# Mutating a minibinder against a Rickettsia typhi nuclease

The surface this binder covers is a patchwork of helices and loops, mixing nonpolar side chains, charged groups and exposed backbone. It belongs to the putative pre-16S rRNA nuclease of Rickettsia typhi.

The target sequence: MIIKNLQEFYRLLIPNEPLIAIDYGSKKIGVALSDQALAIAMPLNTITELNQRVIITSLLNIIEKYQVCGIVIGLPIDMSGGVTKQTNIVMKFADKLKQSVSLPIYLQDERLTTKSANNFLKSFGIKRKDRNNNDDAVAASMILEIVLNAIKRFNL

The starting design, a helical minibinder of 77 residues: QTKREKEWKKLKEEYGEYFPEFDKLVNEEAKKEGVDPKDKAERDKVIRKAAREFSKKHGLKWAIFSGKYVKYKAAQQ

Every structure here, and every gain, loss or tie, is computed rather than measured. All mutations are in the binder, and each design is built from and compared with the incumbent, the best design so far.

## p.Gly67Asn

Binder Gly67, in helix 3, only grazes target Ser100 and Val101. Would the p.Gly67Asn variant outcompete the starting design?

Yes, and by a large predicted margin. Asn67 rests against both residues and hydrogen-bonds to the backbone of target Gln99 and Ser100. Its amide probably satisfies backbone groups that glycine cannot reach. This design becomes the incumbent.

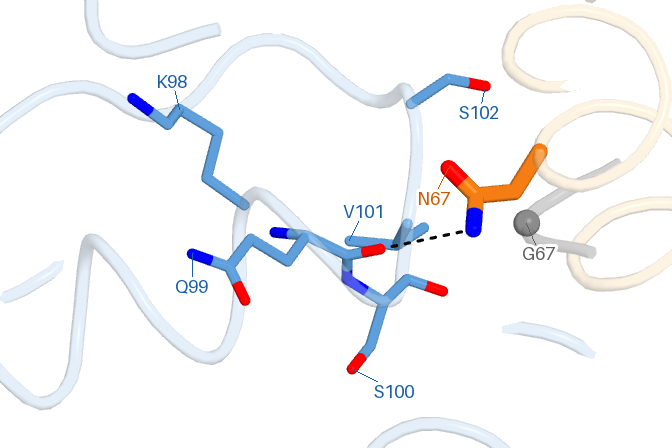
p.Gly67Asn beside target Lys98 to Ser102, with the old residue gray, the new one orange and the target blue. Only one of the repeated predictions is pictured each time, with dashes for its possible hydrogen bonds; the discussion ignores those that don't recur across predictions.

## p.Trp62Leu

Binder Trp62, in helix 3, lies against target Ile63, Glu64, Gln67 and Leu103, and its backbone hydrogen-bonds to Glu64. What does p.Trp62Leu do to predicted affinity?

It lowers it sharply, and the binder can no longer be placed reliably. Leucine is also nonpolar, but probably too small to replace the broad indole ring. Trp62 stays.

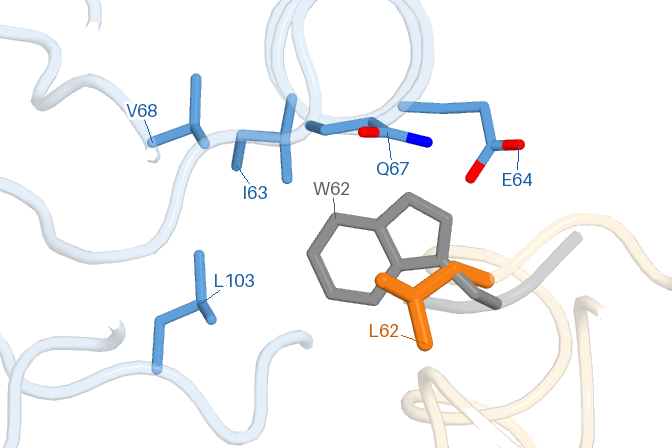
p.Trp62Leu with target Ile63, Glu64, Gln67 and Leu103.

## p.Ala41Tyr

Binder Ala41, in helix 2, touches target Met1 and Leu12. Is it true that p.Ala41Tyr changes predicted binding very little?

True, and the incumbent stands. Tyr41 keeps target Leu12 but trades Met1 for Arg11, so the ring seems to shift the contact without improving it.

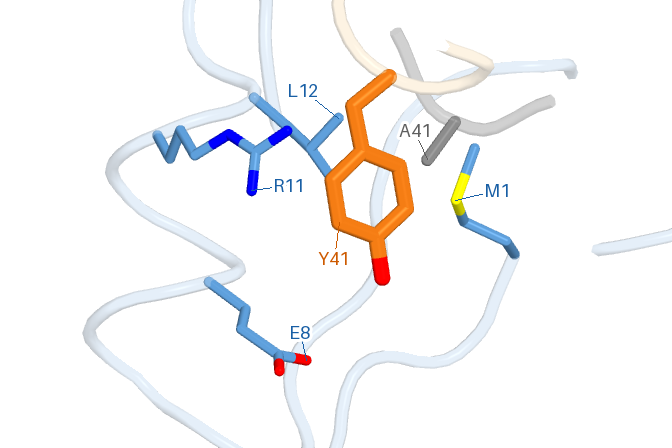
p.Ala41Tyr with target Met1, Glu8, Arg11 and Leu12.

## p.Glu42Met

In the incumbent, Glu42 of helix 2 just brushes target Leu12. Would the p.Glu42Met variant win a competition for the target?

Yes, it is predicted to, and it takes over. Met42 lies against target Arg11. The likely reason is that flexible, nonpolar methionine suits the hydrocarbon stem of arginine.

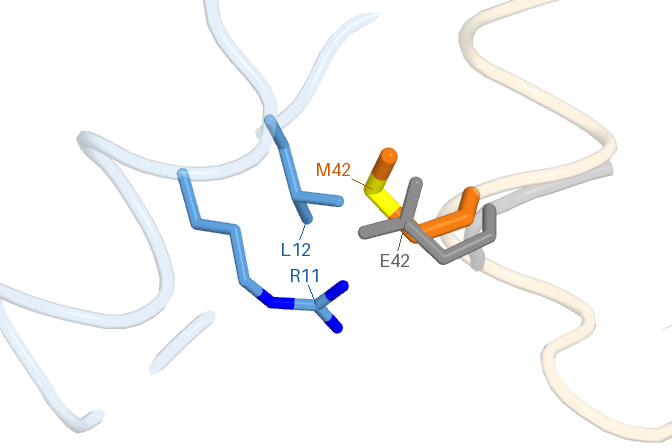
p.Glu42Met with target Arg11 and Leu12.

## p.Ala41Lys, p.Lys61Ser and p.Ala63Val

Binder Ala41 touches target Met1 and Leu12. The binder's loop residue Lys61 leans on target Glu64, which also bonds to the backbone of Ala63 in binder helix 3. What do these three mutations do to predicted affinity?

They raise it slightly, and all are kept. Lys41 additionally reaches target Ile3, Ser61 hydrogen-bonds to target Glu64, and Val63 fits against target Ile63 and Glu64. Fuller packing may help, but no single mutation can take the credit.

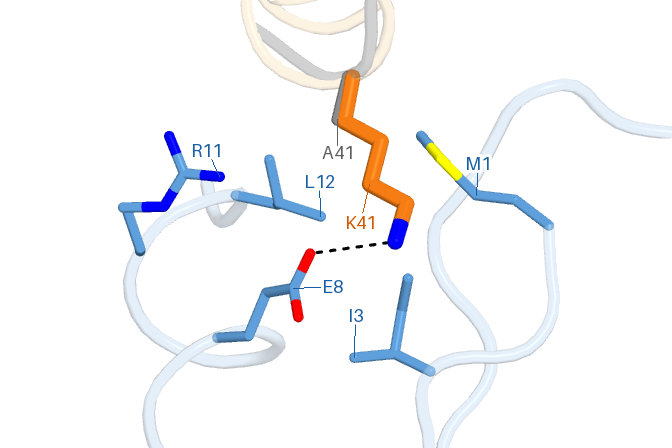
p.Ala41Lys with target Met1, Ile3, Glu8 and Leu12.

## p.Arg48Ser, p.Arg52Leu, p.Ser61His and p.Trp62Asn

In binder helix 2, Arg48 bonds to the backbone of target Leu12 and Ser102, while Arg52 pairs with target Glu17 and bonds to Gln67. Binder Ser61 and Trp62 both hold target Glu64. Is it true that replacing all four changes little?

False; predicted binding deteriorates severely, leaving no trustworthy arrangement of the pair, and the incumbent remains. Losing the tryptophan could be enough, given the leucine result, though the other mutations may contribute.

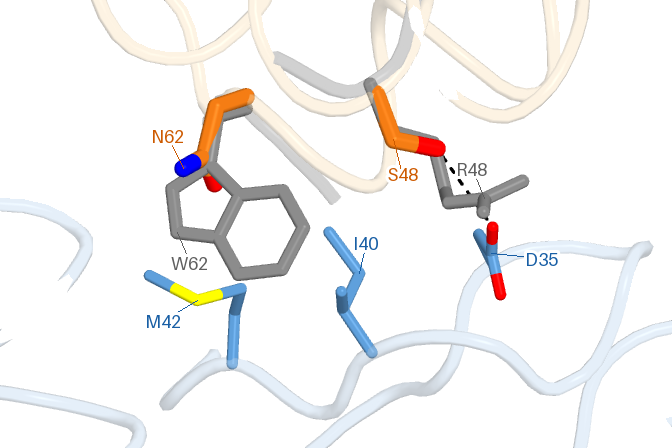
p.Trp62Asn and p.Arg48Ser, with the old binder overlaid on the new pose, near target Asp35, Ile40 and Met42.

## p.Ala50Val, p.Trp62Leu and p.Asn67Arg

Binder Ala50, in helix 2, has no lasting target contact. Trp62 covers the patch around target Ile63, and Asn67 bonds to target Gln99 and Ser100. Would this variant outcompete the incumbent?

No, it is predicted to lose heavily and is dropped. Its placement is too uncertain to assign contacts. Since p.Trp62Leu is already damaging alone, the result says little about the other two mutations.

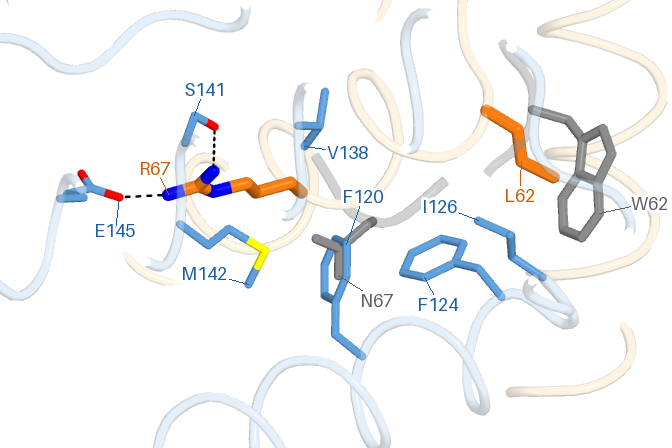
p.Asn67Arg and p.Trp62Leu, with the old binder overlaid on the new pose, near target Phe120, Phe124 and Met142.

## p.Lys10Glu, p.Ala50Val, p.Ser55Gly and p.Ala75Leu

Binder Lys10 (helix 1), Ala50 and Ser55 (helix 2) and Ala75 (helix 3) make no consistent contact with the target. What does mutating them do to predicted affinity?

It raises it, and all four mutations carry forward. The new residues also stay off the target, and binder Lys49 loses touch with target Ile14, so the contacts do not explain the gain. An effect on the binder's own fold is possible.

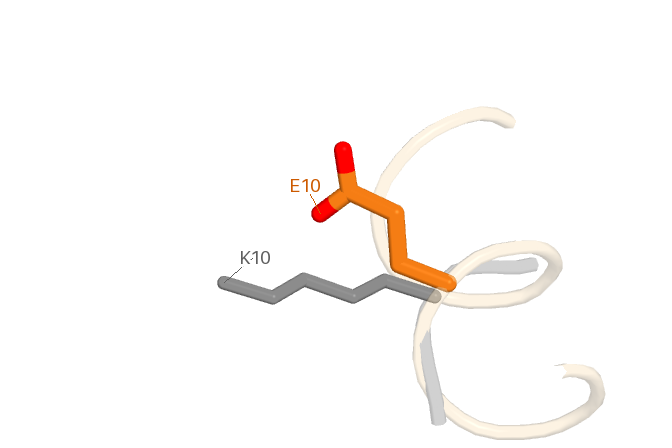
p.Lys10Glu, with no target residue near enough to draw.

## p.Lys41Ala, p.Ser61Asn, p.Val63Ala and p.Asn67Pro

Binder Lys41 touches target Met1, Ile3 and Leu12 and now forms a salt bridge with Glu8. Binder Ser61 and Val63 engage target Glu64, and Asn67 bonds to the target's backbone. Is it true that these mutations change little?

False; predicted binding falls steeply, and none is kept. Ala41 retains only target Leu12, while Asn61 and Ala63 still meet target Glu64. Pro67 touches target Ser100 to Ser102 without asparagine's hydrogen bonds and may distort helix 3, although its share of the loss is not isolated.

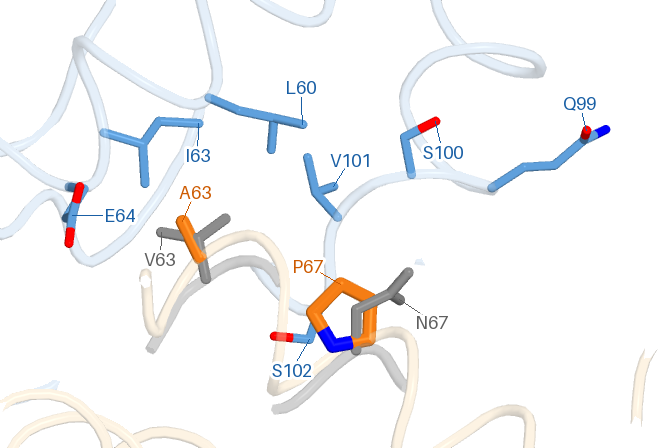
p.Asn67Pro and p.Val63Ala with target Ile63, Glu64 and Gln99 to Ser102.

## p.Lys41Leu, p.Arg48Ser, p.Ser61Asn and p.Lys71Thr

Binder Lys41 pairs with target Glu8, Arg48 bonds to target Leu12 and Ser102, Ser61 bonds to target Glu64, and Lys71 in helix 3 skims target Gln99. Would this variant outcompete the incumbent?

Plausibly not; they are predicted to be evenly matched, so the incumbent stays. Leu41 covers target Met1, Ile3 and Leu12, Ser48 only grazes the target, Asn61 rests on target Glu64, and Thr71 has no regular partner. Binder residues 62 and 63 lose their backbone bonds to target Glu64. New contacts may compensate, including binder Lys40 with target Met1 and binder Arg52 with the backbone of target Val68.

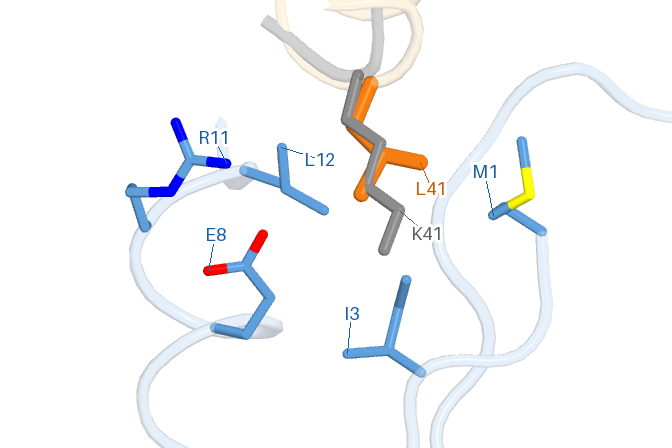
p.Lys41Leu with target Met1, Ile3, Glu8 and Leu12.

## p.Lys12Leu, p.Asp44Asn and p.Val70Ile

Binder Lys12 (helix 1) lies off the interface, Asp44 (helix 2) brushes target Met1, and Val70 (helix 3) brushes target Ser102. What do these mutations do to predicted affinity?

Nothing meaningful, and they are set aside. Binder Leu12 and Asn44 make no lasting contact, and Ile70 still only skims target Ser102. These positions are probably too peripheral to matter much.

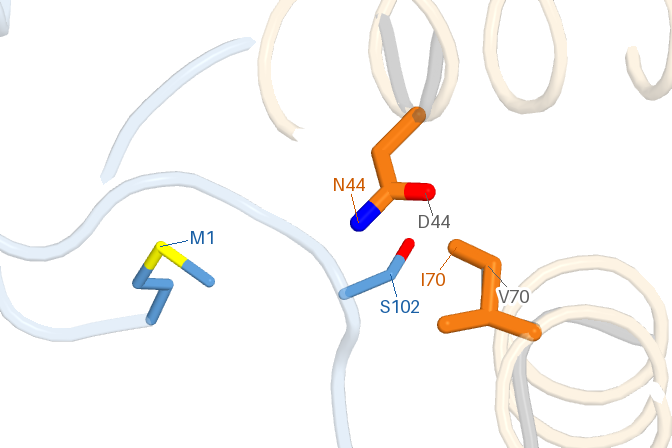
p.Val70Ile and p.Asp44Asn with target Met1 and Ser102.

## p.Lys9Leu, p.Asp23Glu and p.Arg43Val

Binder Lys9 and Asp23 (helix 1) and Arg43 (helix 2) have no regular target partners. Is it true that mutating them changes predicted binding very little?

True, so the incumbent holds. The replacements do not engage the target either, which likely explains the tie, though binder Asp44 now settles against target Met1.

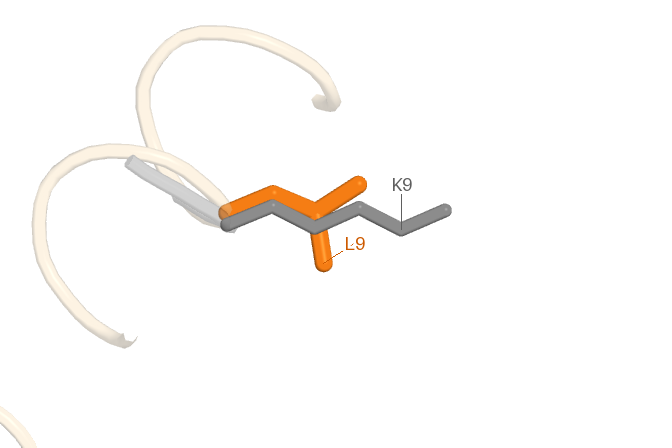
p.Lys9Leu, with no target residue within drawing range.

## p.Val70Ser

Binder Val70 makes only glancing contact with target Ser102. Would the p.Val70Ser variant outcompete the incumbent?

Plausibly not; the predictions are level, and valine stays. Ser70 is just as marginal. Binder Arg48 and Ser66 each lose a contact with target Ser102, perhaps offset by binder Asp44 and Lys49 meeting target Met1 and Ile14.

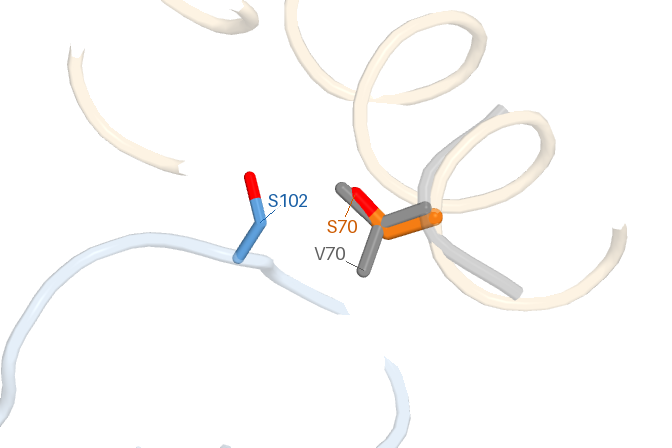
p.Val70Ser with target Ser102.

## p.Met42Leu, p.Asp44Asn and p.Glu53Asp

Along binder helix 2, Met42 lies against target Arg11, Asp44 grazes target Met1, and Glu53 has no steady partner. What do these mutations do to predicted affinity?

It holds steady, and the incumbent remains. Leu42 only brushes target Arg11 and Leu12, while Asn44 and Asp53 add no contacts. Close packing on target Arg11 may therefore matter less than having a nonpolar residue in place of glutamate.

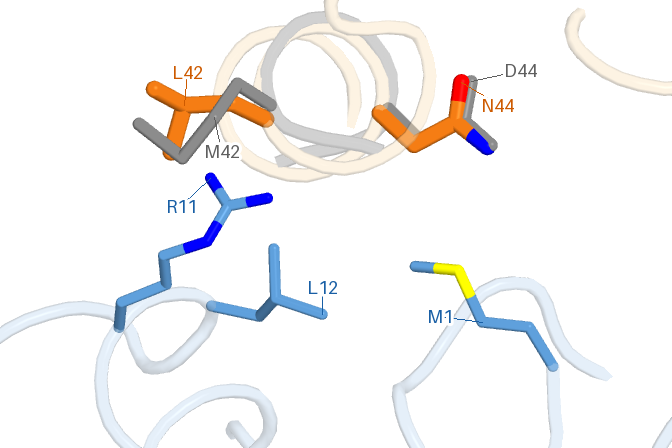
p.Met42Leu and p.Asp44Asn with target Met1, Arg11 and Leu12.

## p.Lys41Leu, p.Val50Ala, p.Ser61Pro and p.Val63Ala

Binder Lys41 pairs with target Glu8, Val50 is off the interface, Ser61 bonds to target Glu64, and Val63 covers target Ile63 and Glu64. Is it true that these mutations change little?

False; predicted binding weakens, and the design is discarded. Leu41 gives up target Glu8 and Ile3, Pro61 loses the hydrogen bond, and Ala63 no longer reaches target Ile63. Binder Lys3 also approaches the like-charged target Arg53, although binder Glu7 pairs with that arginine. The thinner contacts may be responsible, but the causes cannot be separated.

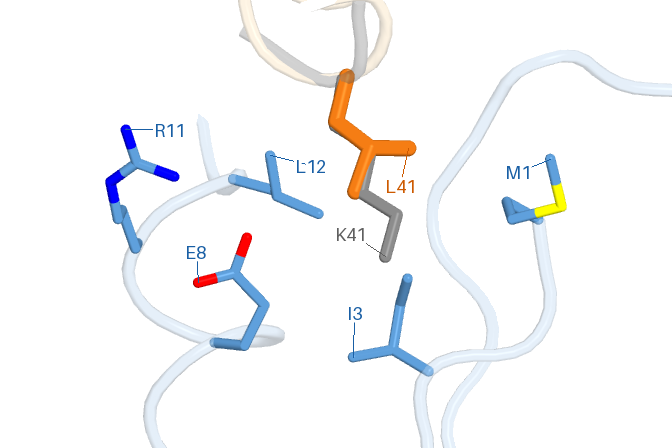
p.Lys41Leu beside target Met1, Ile3, Glu8 and Arg11.

## p.Trp8Tyr, p.Ser61Pro and p.Val63Ala

Binder Trp8, in helix 1, has no lasting target contact, while Ser61 and Val63 both engage target Glu64. Would this variant outcompete the incumbent?

No, it is predicted to lose. Tyr8 stays off the target, Pro61 touches target Glu64 without a hydrogen bond, and Ala63 again misses target Ile63. The two mutations shared with the previous design are the likeliest cause, though neither is tested alone.

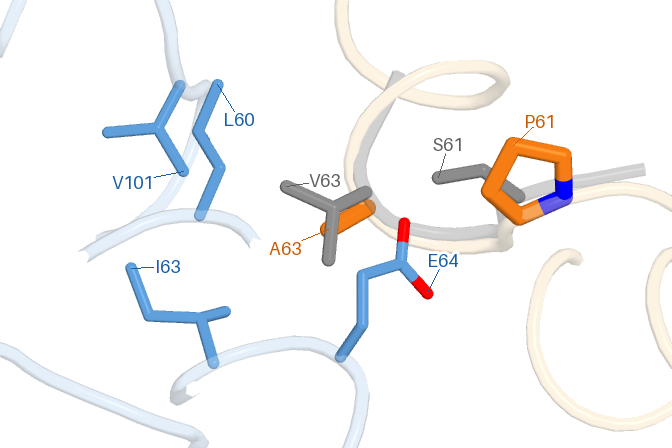
p.Val63Ala and p.Ser61Pro with target Leu60, Ile63, Glu64 and Val101.

## What does this target want from a binder?

The best design, predicted to bind far better than the start, carries p.Lys10Glu, p.Ala41Lys, p.Glu42Met, p.Ala50Val, p.Ser55Gly, p.Lys61Ser, p.Ala63Val, p.Gly67Asn and p.Ala75Leu. Its interface is modelled with confidence.

Its sequence: QTKREKEWKELKEEYGEYFPEFDKLVNEEAKKEGVDPKDKKMRDKVIRKVAREFGKKHGLSWVIFSNKYVKYKALQQ

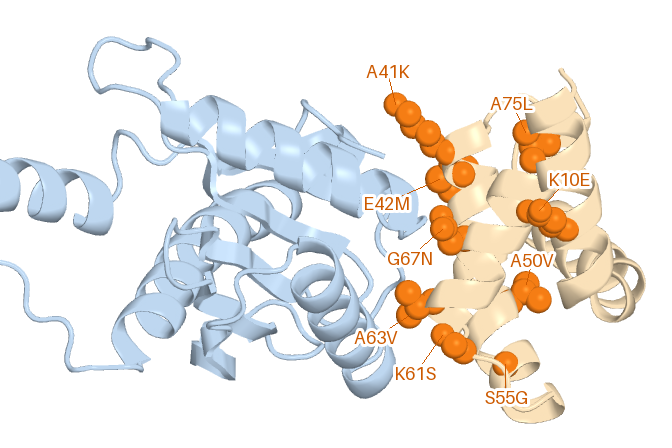
The final complex, with the target pale blue, the binder pale orange and the mutated side chains as orange spheres.

The predictions most clearly favor two residues in binder helix 3: tryptophan at 62, spanning target Ile63, Glu64, Gln67 and Leu103, and asparagine at 67, bonding to the backbone of target Gln99 and Ser100. They also favor a nonpolar side chain at binder position 42, beside target Arg11.

With less certainty, they favor valine at binder position 63, a polar residue such as serine at 61, and lysine or leucine at 41 to cover target Met1, Ile3 and Leu12. Binder Lys45, Arg48 and Arg52 supply further polar contacts, though Arg48 appears replaceable in one combination.

The predictions argue against shrinking Trp62 and against the combinations that put proline at binder position 61 or 67 alongside alanine at 63. Mutations away from the interface are mostly predicted to be neutral, although one such group helps for reasons the contacts do not reveal.